# Designing a nanobody against CutA

The target is the divalent-cation tolerance protein CutA from Burkholderiaceae: MKPTAYLVITTVPDEERAQHLALMAVERGFAACAQVQSPCQSFYWWDDKVQQDQEFPVHLKTNADKLAVLEEFIKNHHPYDVPQIVAIAIDHLENQYGNWLNEELKKH

The starting nanobody, numbered sequentially along its chain, is: QVQLQESGGGLVQPGGSLRLSCAASGSTFRISEMGWYRQAPGKQRELVAAIFSSGITNYADSVKGRFTISRDNAKNTVYLQMNSLKPEDTAVYYCTADLRGTLDEYWGQGTQVTVSS

Predicted structure:
Amino acid sequence: MKPTAYLVITTVPDEERAQHLALMAVERGFAACAQVQSPCQSFYWWDDKVQQDQEFPVHLKTNADKLAVLEEFIKNHHPYDVPQIVAIAIDHLENQYGNWLNEELKKH
Amino acid sequence: QVQLQESGGGLVQPGGSLRLSCAASGSTFRISEMGWYRQAPGKQRELVAAIFSSGITNYADSVKGRFTISRDNAKNTVYLQMNSLKPEDTAVYYCTADLRGTLDEYWGQGTQVTVSS
């Protein structure tokens, strides 16, 4: 079975951008809902050193029809050249919630 | 910044067609997403169609199959071909442009589309 819904995860460097990205994604109908998470500490190699930065995760729920446009939206509005954009297939949605998710994405 | 100029609105009978154009000028090299919103009296504005510089598009369900968005990246111009128009499509149509890497968006002044017999 092909996945019908996705949790998309990105991280941005500040809370204002996280909130604005989440708002825009929902307003434009690219995501049915979005949650700005508590800040996290990100660790990664850059310039031959392990960096440590505070980032704000944004969790966005969408379906297969909107996944490509949501990823393109995040990529184009993200301050990084190669942002983290990870999509996790949702194995199961409770029926009423799943119906709501798909209807919200059709409306917008 | 960026200035947006819409054209092509007007009065049309149900079942008719219109083609909207929107030209962007100014600091246009970072424009990534362009689109069309509409707002009918007493309603919230809604996204009608969007197109990214990559060519990826998105349409509101209410216009799918009837409207086609396209863009000419060299001219920084976006078009909306509206076919099979219905009275429900009556609204002010706004052109928008978003800048890459930011959440800044620019809006035109709007063009009236009226679908009426």
């Amino acid at each position: 079975m092909k996945p019908t819904a996705y949790l998309v995860i990105t991280t941005v460097p500040d809370e204002e951008r996280a909130q604005h990205l989440a708002l825009m994604a929902v307003e434009r109908g690219f995501a049915a809902c979005a949650q700005v998470q508590s800040p996290c500490q990100s660790f990664y190699w850059w310039d031959d050193k392990v960096q440590q930065d505070q980032e704000f995760p944004v969790h966005l729920k969408t379906n297969a029809d909107k996944l490509a446009v949501l990823e393109e939206f995040i990529k184009n509005h993200h301050p990084y050249d190669v942002p983290q954009i990870v999509a996790i297939a949702i194995d199961h949605l409770e029926n009423q919630y799943g119906n709501w998710l798909n209807e919200e994405l059709k409306k917008h | 910044q960026v200035q947006l100029q819409e054209s092509g609105g007007g009065l049309v009978q149900p079942g008719g067609s219109l083609r909207l154009s929107c030209a962007a000028s100014g600091s246009t090299f970072r424009i990534s997403e362009m689109g069309w919103y509409r707002q009918a009296p007493g309603k919230q504005r809604e996204l009608v169609a969007a197109i990214f510089s990559s060519g990826i598009t998105n349409y509101a369900d209410s216009v799918k199959g009837r409207f086609t968005i396209s863009r000419d990246n060299a001219k920084n111009t976006v078009y909306l071909q509206m076919n099979s128009l219905k009275p429900e499509d009556t609204a002010v149509y706004y052109c928008t442009a978003d800048l890459r890497g930011t959440l800044d968006e620019y809006w035109g002044q709007g063009t009236q589309v009226t679908v009426s017999s």

Every structure and binding outcome here is a computer prediction, not a measurement.

## CDR3 and CDR2 along the target's helices

We begin with the binder mutations Arg100→Ser and Leu103→Arg. Arg100 only grazes the target's Asn76, while Leu103 rests against target His20, Leu21, Met24 and His77. This candidate is predicted to bind worse. Ser100 remains peripheral, and Arg103 forms a salt bridge with target Glu16 but keeps only His20 of the old patch. The charge pair probably fails to repay the lost hydrophobic packing.

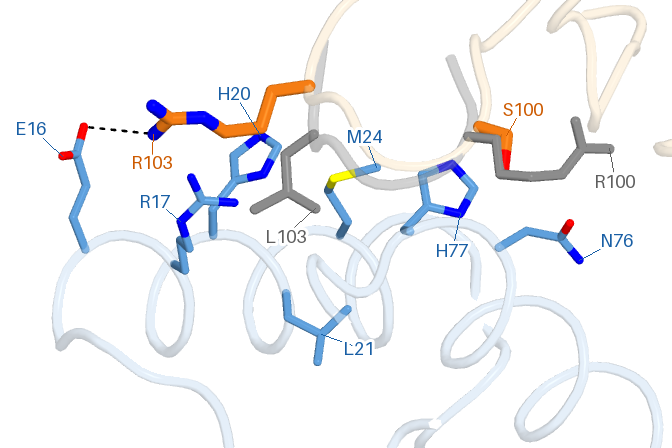
Leu103→Arg and Arg100→Ser near target Glu16, His20, Met24 and Asn76, with old side chains gray, new ones orange and target residues blue. The close-ups each come from a single predicted structure, whose polar contacts are dashed; the discussion ignores those that don't recur across predictions.

Again from the start, we try Asn58→His and Arg100→Lys. Asn58, in CDR2, lies against target Phe30 and Val69 and hydrogen-bonds to Lys66. The result is a predicted gain, and this becomes the current lead. His58 keeps the packing without the hydrogen bond, while Lys100 reaches the target backbone at Lys75, His78 and Tyr80. Those new hydrogen bonds may help, though either mutation could be responsible.

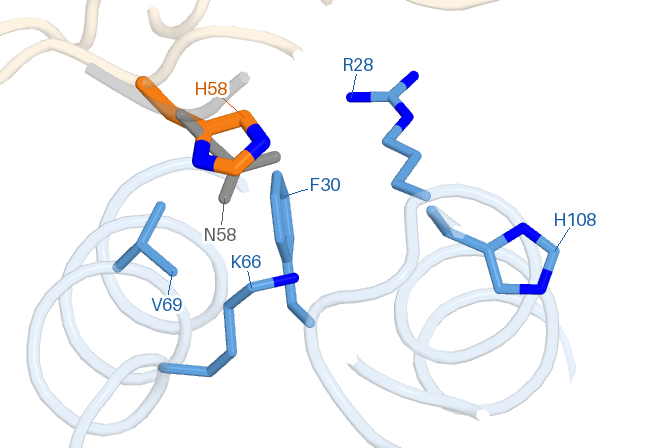
Asn58→His beside target Phe30, Lys66 and Val69.

Next come Ile56→Leu and Leu103→Phe. In the current lead, Ile56 touches target Glu72, and Leu103 has shifted toward target Glu16, Arg17 and His20. The pair is predicted to be beneficial, and both are carried forward. Leu56 adds target Val69, and Phe103 spans Arg17, His20, Leu21, Met24 and His77. Better coverage of nonpolar surface at either site could explain it.

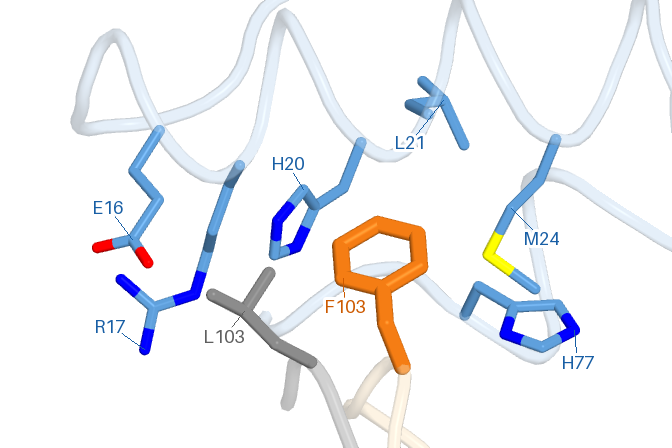
Leu103→Phe among target Arg17, His20, Leu21, Met24 and His77.

## CDR2 and the surface around target Val69

Now take Phe52→Leu with Ser54→Ala. Phe52 covers target Val69, Glu72, Phe73 and Asn76, and Ser54 hydrogen-bonds to Glu72. We get a large predicted loss. Leu52 no longer reaches Asn76, and Ala54, lacking a hydroxyl, bonds to Glu72 through its backbone. Thinner packing may be the cost, despite new hydrogen bonds from binder Ser53.

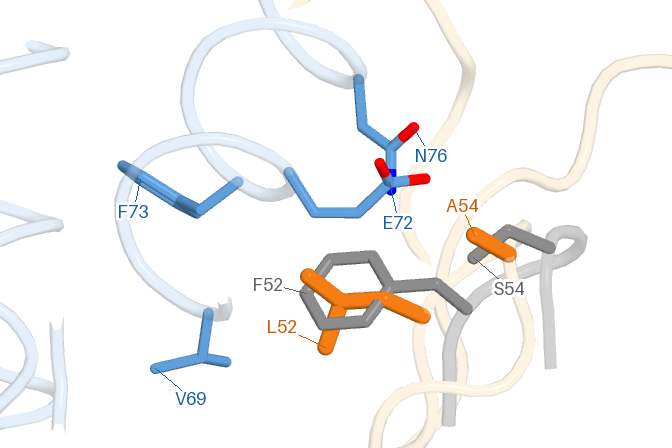
Phe52→Leu and Ser54→Ala facing target Val69, Glu72, Phe73 and Asn76.

The following candidate pairs Phe52→Leu with Thr28→Ile, at a CDR1 position that makes no lasting contact with the target. It is a much poorer predicted binder. Ile28 also stays clear, and Leu52 holds only target Val69 and Glu72. In this setting, the smaller side chain seems to leave Phe73 and Asn76 less well covered.

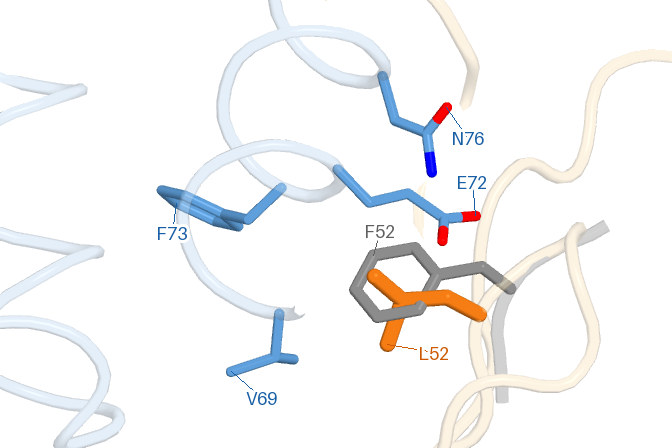
Phe52→Leu near target Val69, Glu72, Phe73 and Asn76.

Consider His58→Trp and Gly101→Tyr. His58 sits against target Phe30, Lys66 and Val69, and Gly101 makes a backbone-to-backbone hydrogen bond with target Asn76. Together they are predicted to be strongly deleterious. Tyr101 preserves that bond, and Trp58 trades Phe30 for a hydrogen bond to target Asp65. Elsewhere, binder Glu33 loses its salt bridge to target Arg28, and binder Asp61 comes near the like-charged Asp65. The added bulk may displace the binder.

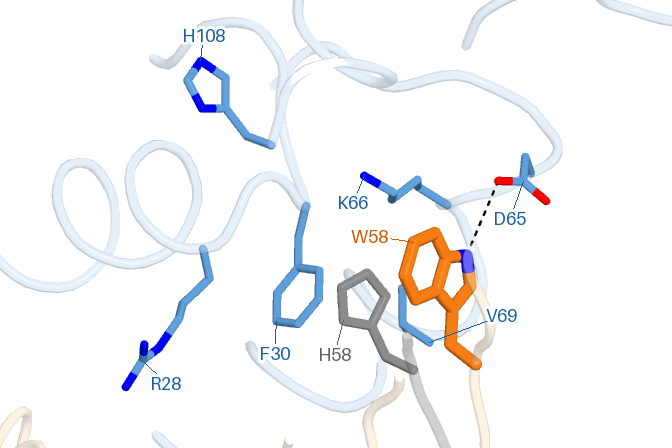
His58→Trp near target Phe30, Asp65, Lys66 and Val69.

Then we combine Phe29→Ser, Phe52→Leu, Gly55→Thr and His58→Asp. Phe29 and Gly55 have no stable target contacts, while Phe52 and His58 flank target Val69. This candidate is predicted to bind better and becomes the current lead, with all four mutations.

Ser29 and Thr55 stay off the interface. Asp58 forms a salt bridge with target Lys66 and still touches Phe30. Leu52 now meets target Phe30, Val69, Glu72 and Phe73, and its backbone bonds to Asn76. The charge pair is a plausible contributor, though not isolated, and leucine's fit at 52 apparently depends on the accompanying mutations.

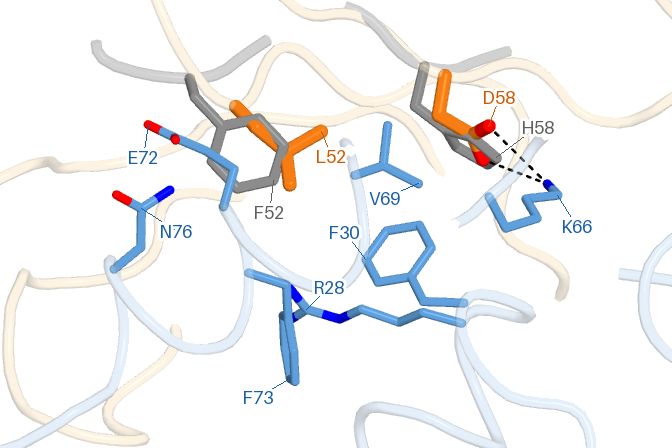
Phe52→Leu and His58→Asp against target Phe30, Lys66, Val69 and Phe73.

## The hydrophobic contacts at binder positions 52 and 103

What about the reversions Leu52→Phe and Phe103→Leu? Leu52 occupies the patch around target Val69, and Phe103 the one around Leu21. The swap is predicted to be roughly neutral, so the current lead stays. Each new side chain packs against the same target residues as its predecessor. Both sites seem to accept either residue here, although opposing effects could be cancelling.

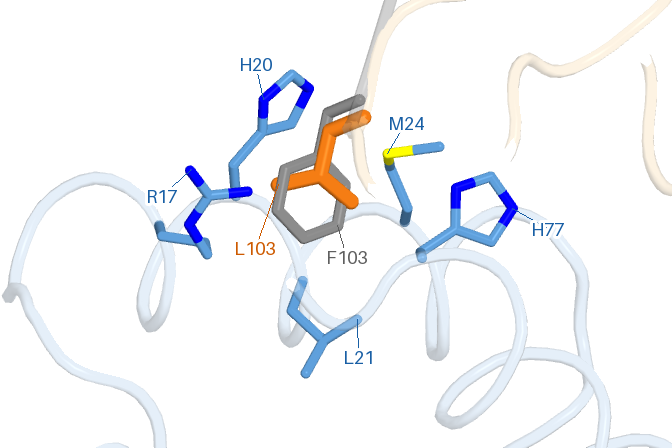
Phe103→Leu beside target Arg17, His20, Leu21, Met24 and His77.

## CDR1 and CDR3 around target Arg28, Asn76 and His77

We turn to Ser32→His and Gly101→Asp. Both original residues meet target Asn76, Ser32 by packing and Gly101 through its backbone. A large predicted loss follows. His32 only brushes Asn76, and Asp101 gives up that residue for a backbone hydrogen bond to target Arg17. Small residues may let these loops approach Asn76 closely.

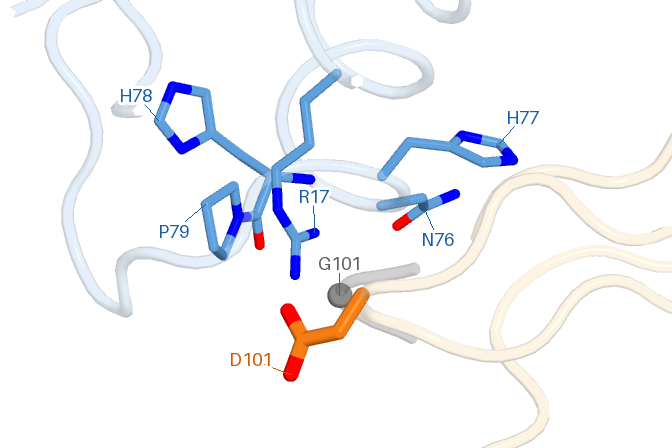
Gly101→Asp near target Arg17, Asn76 and His77.

Another candidate carries Ser32→Gly, Asp98→Leu, Gly101→Arg and Phe103→Leu. Alongside the Asn76 contacts and the hydrophobic patch, this involves Asp98, which makes a salt bridge to target Arg28 and a hydrogen bond to His77. It is predicted to bind far worse. No reliable binding arrangement emerges, so we cannot read new contacts. Chemically, leucine can replace neither of Asp98's polar interactions, making it one suspect.

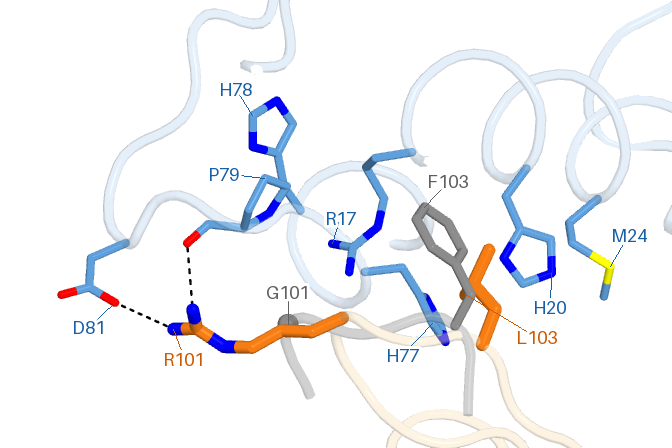
Phe103→Leu and Gly101→Arg near target Arg17, His20, Met24 and His77.

Now we try Glu33→Pro, Leu52→Ala, Asp98→Ser and Phe103→Ile. Like Asp98, Glu33 pairs with target Arg28, and it also hydrogen-bonds to Asn76 and His77. Leu52 and Phe103 fill the hydrophobic patches. The set is predicted to be severely deleterious, and the binder's placement becomes uncertain. Removing these acids while shrinking the nonpolar side chains probably takes away too much at once.

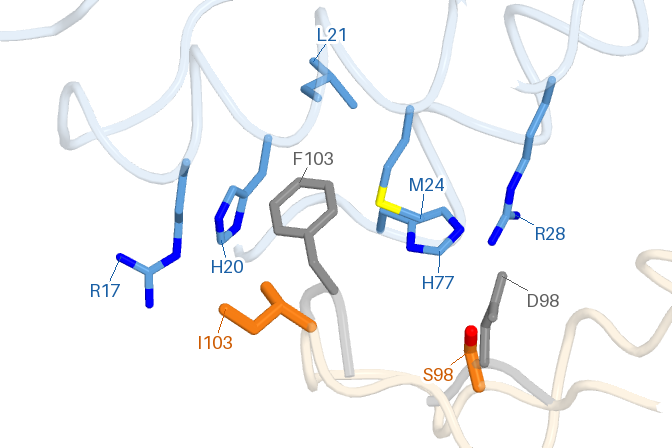
Phe103→Ile and Asp98→Ser, overlaid on the current lead's pose, near target His20, Met24, Arg28 and His77.

## CDR2 and the neighboring charge pairs

Back in CDR2, we make Leu52→Tyr and Ser53→Asp. Leu52 extends from target Phe30 to Asn76, and Ser53 leans on target Glu72. This is a far poorer predicted binder. Tyr52 retains only Val69 and Glu72, while Asp53 hardly meets Glu72. Since phenylalanine is accommodated at 52, ring size alone is an unlikely cause. Tyrosine's hydroxyl may fit badly, or Glu72 may repel the new acid.

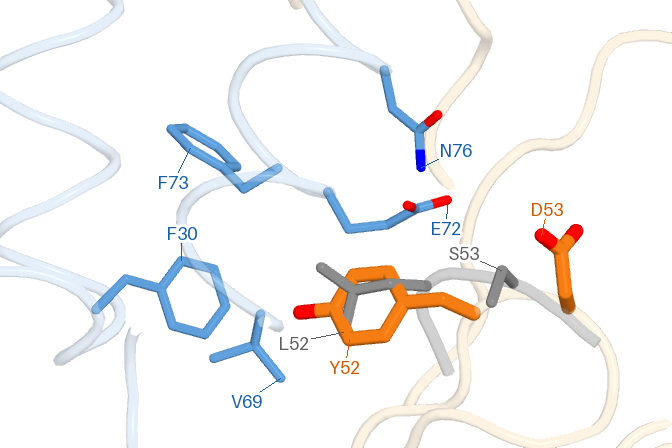
Leu52→Tyr and Ser53→Asp near target Phe30, Val69, Glu72 and Phe73.

Next are Glu33→Tyr, Leu52→Arg, Asp58→Glu and Asp98→Lys. Glu33 and Asp98 engage target Arg28, Asp58 engages Lys66, and Leu52 covers the Val69 patch. The candidate is predicted to bind much worse, with no dependable docked structure. Plausibly, lysine near Arg28 turns attraction into repulsion, and arginine at 52 places charge on largely nonpolar surface.

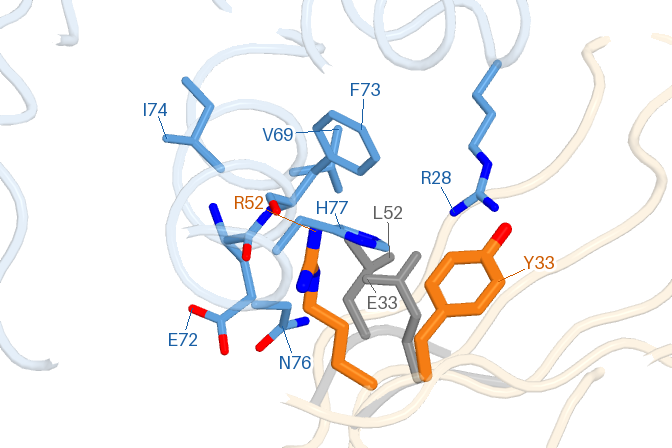
Leu52→Arg and Glu33→Tyr, superimposed on the current lead's pose, near target Arg28, Val69, Phe73 and His77.

Take Asp58→Glu with Asp98→Met, changing the partners of target Lys66 and Arg28, respectively. The predicted loss is again large, and the binding geometry is unresolved. Glutamate keeps its charge but reaches farther, whereas methionine cannot form a salt bridge. That makes position 98 the likelier cause, without clearing position 58.

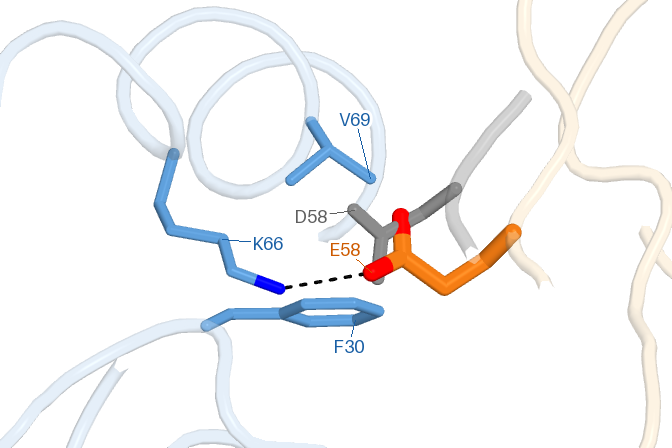
Asp58→Glu beside target Phe30, Lys66 and Val69.

We then combine Ser32→Gly, Leu52→Met, Ser53→Thr and Leu56→Tyr. Ser32 touches target Asn76, Leu52 the Val69 patch, Ser53 Glu72, and Leu56 both Ala68 and Glu72. These mutations are predicted to be highly deleterious. Tyr56 gains packing and a hydrogen bond to the backbone of target Val69, but Met52 keeps only Glu72 and Phe73, and Gly32 and Thr53 largely disengage. Binder Asp58 also switches from target Lys66 to Arg28, suggesting that local gains come with a less favorable overall fit.

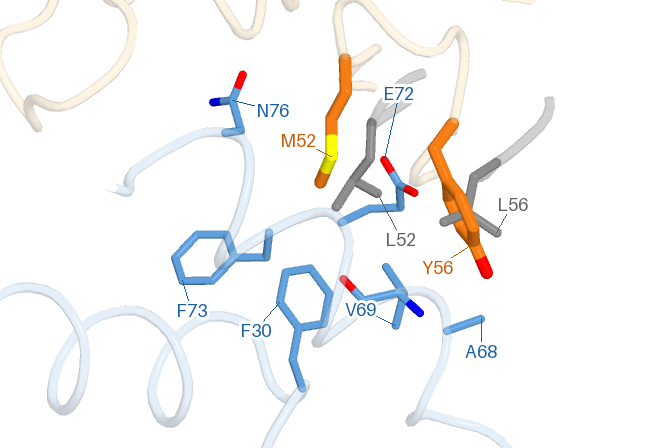
Leu52→Met and Leu56→Tyr near target Ala68, Val69, Glu72 and Phe73.

Here are Leu52→Val and Phe103→Leu, at the residues covering the target's Val69 and Leu21 patches. The outcome is a steep predicted loss, and the binder finds no well-defined position. Because Leu103 is tolerated alongside Phe52, suspicion falls on valine, which may be too short to span its patch.

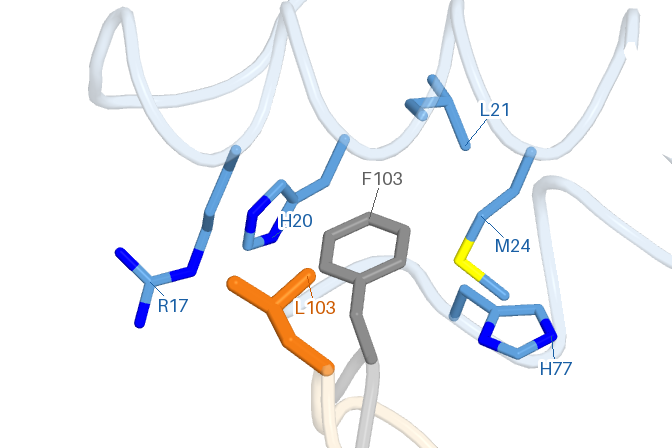
Phe103→Leu, placed on the current lead's pose, beside target His20, Leu21, Met24 and His77.

## The whole interface

The best design overall is the current lead, which differs from the start by Phe29→Ser, Phe52→Leu, Gly55→Thr, Ile56→Leu, Asn58→Asp, Arg100→Lys and Leu103→Phe. It is predicted to bind far better than the starting nanobody, with moderate confidence in the modelled interface.

Its sequence is: QVQLQESGGGLVQPGGSLRLSCAASGSTSRISEMGWYRQAPGKQRELVAAILSSTLTDYADSVKGRFTISRDNAKNTVYLQMNSLKPEDTAVYYCTADLKGTFDEYWGQGTQVTVSS

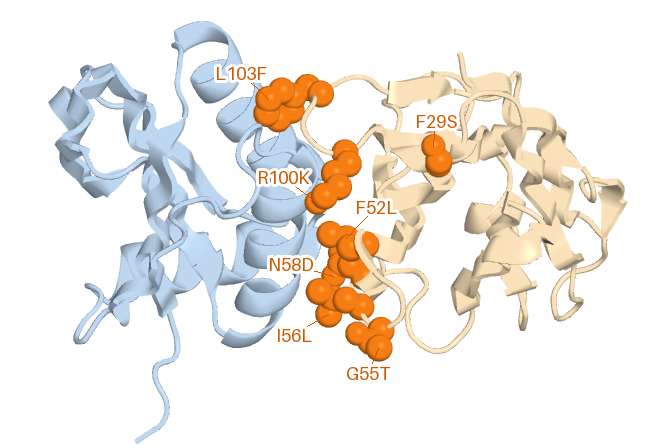
The final complex, with the target pale blue, the binder pale orange and side chains that differ from the start as orange spheres.

So what does CutA want? The predictions favor acids around target Arg28, supplied by binder Glu33, Asp98 and Glu105, with framework Tyr37 adding a hydrogen bond. Glu33 and Asp98 also hold target His77, and Asp58 complements target Lys66.

They also favor well-fitted hydrophobic side chains: leucine or phenylalanine at binder 52 against target Phe30, Val69 and Phe73, depending on the surrounding sequence, and phenylalanine or leucine at 103 against target His20, Leu21 and Met24. Binder Leu47 and Leu56 extend that packing, while the small Ser32 and Gly101 sit close to target Asn76.

The predictions argue against removing the acids at 33 and 98, enlarging Gly101, putting arginine at 103, or using short or polar side chains at 52. An acid at 53, beside target Glu72, and tryptophan at 58 also look unfavorable. Since no mutation is tested alone, each of these preferences remains an inference from combinations.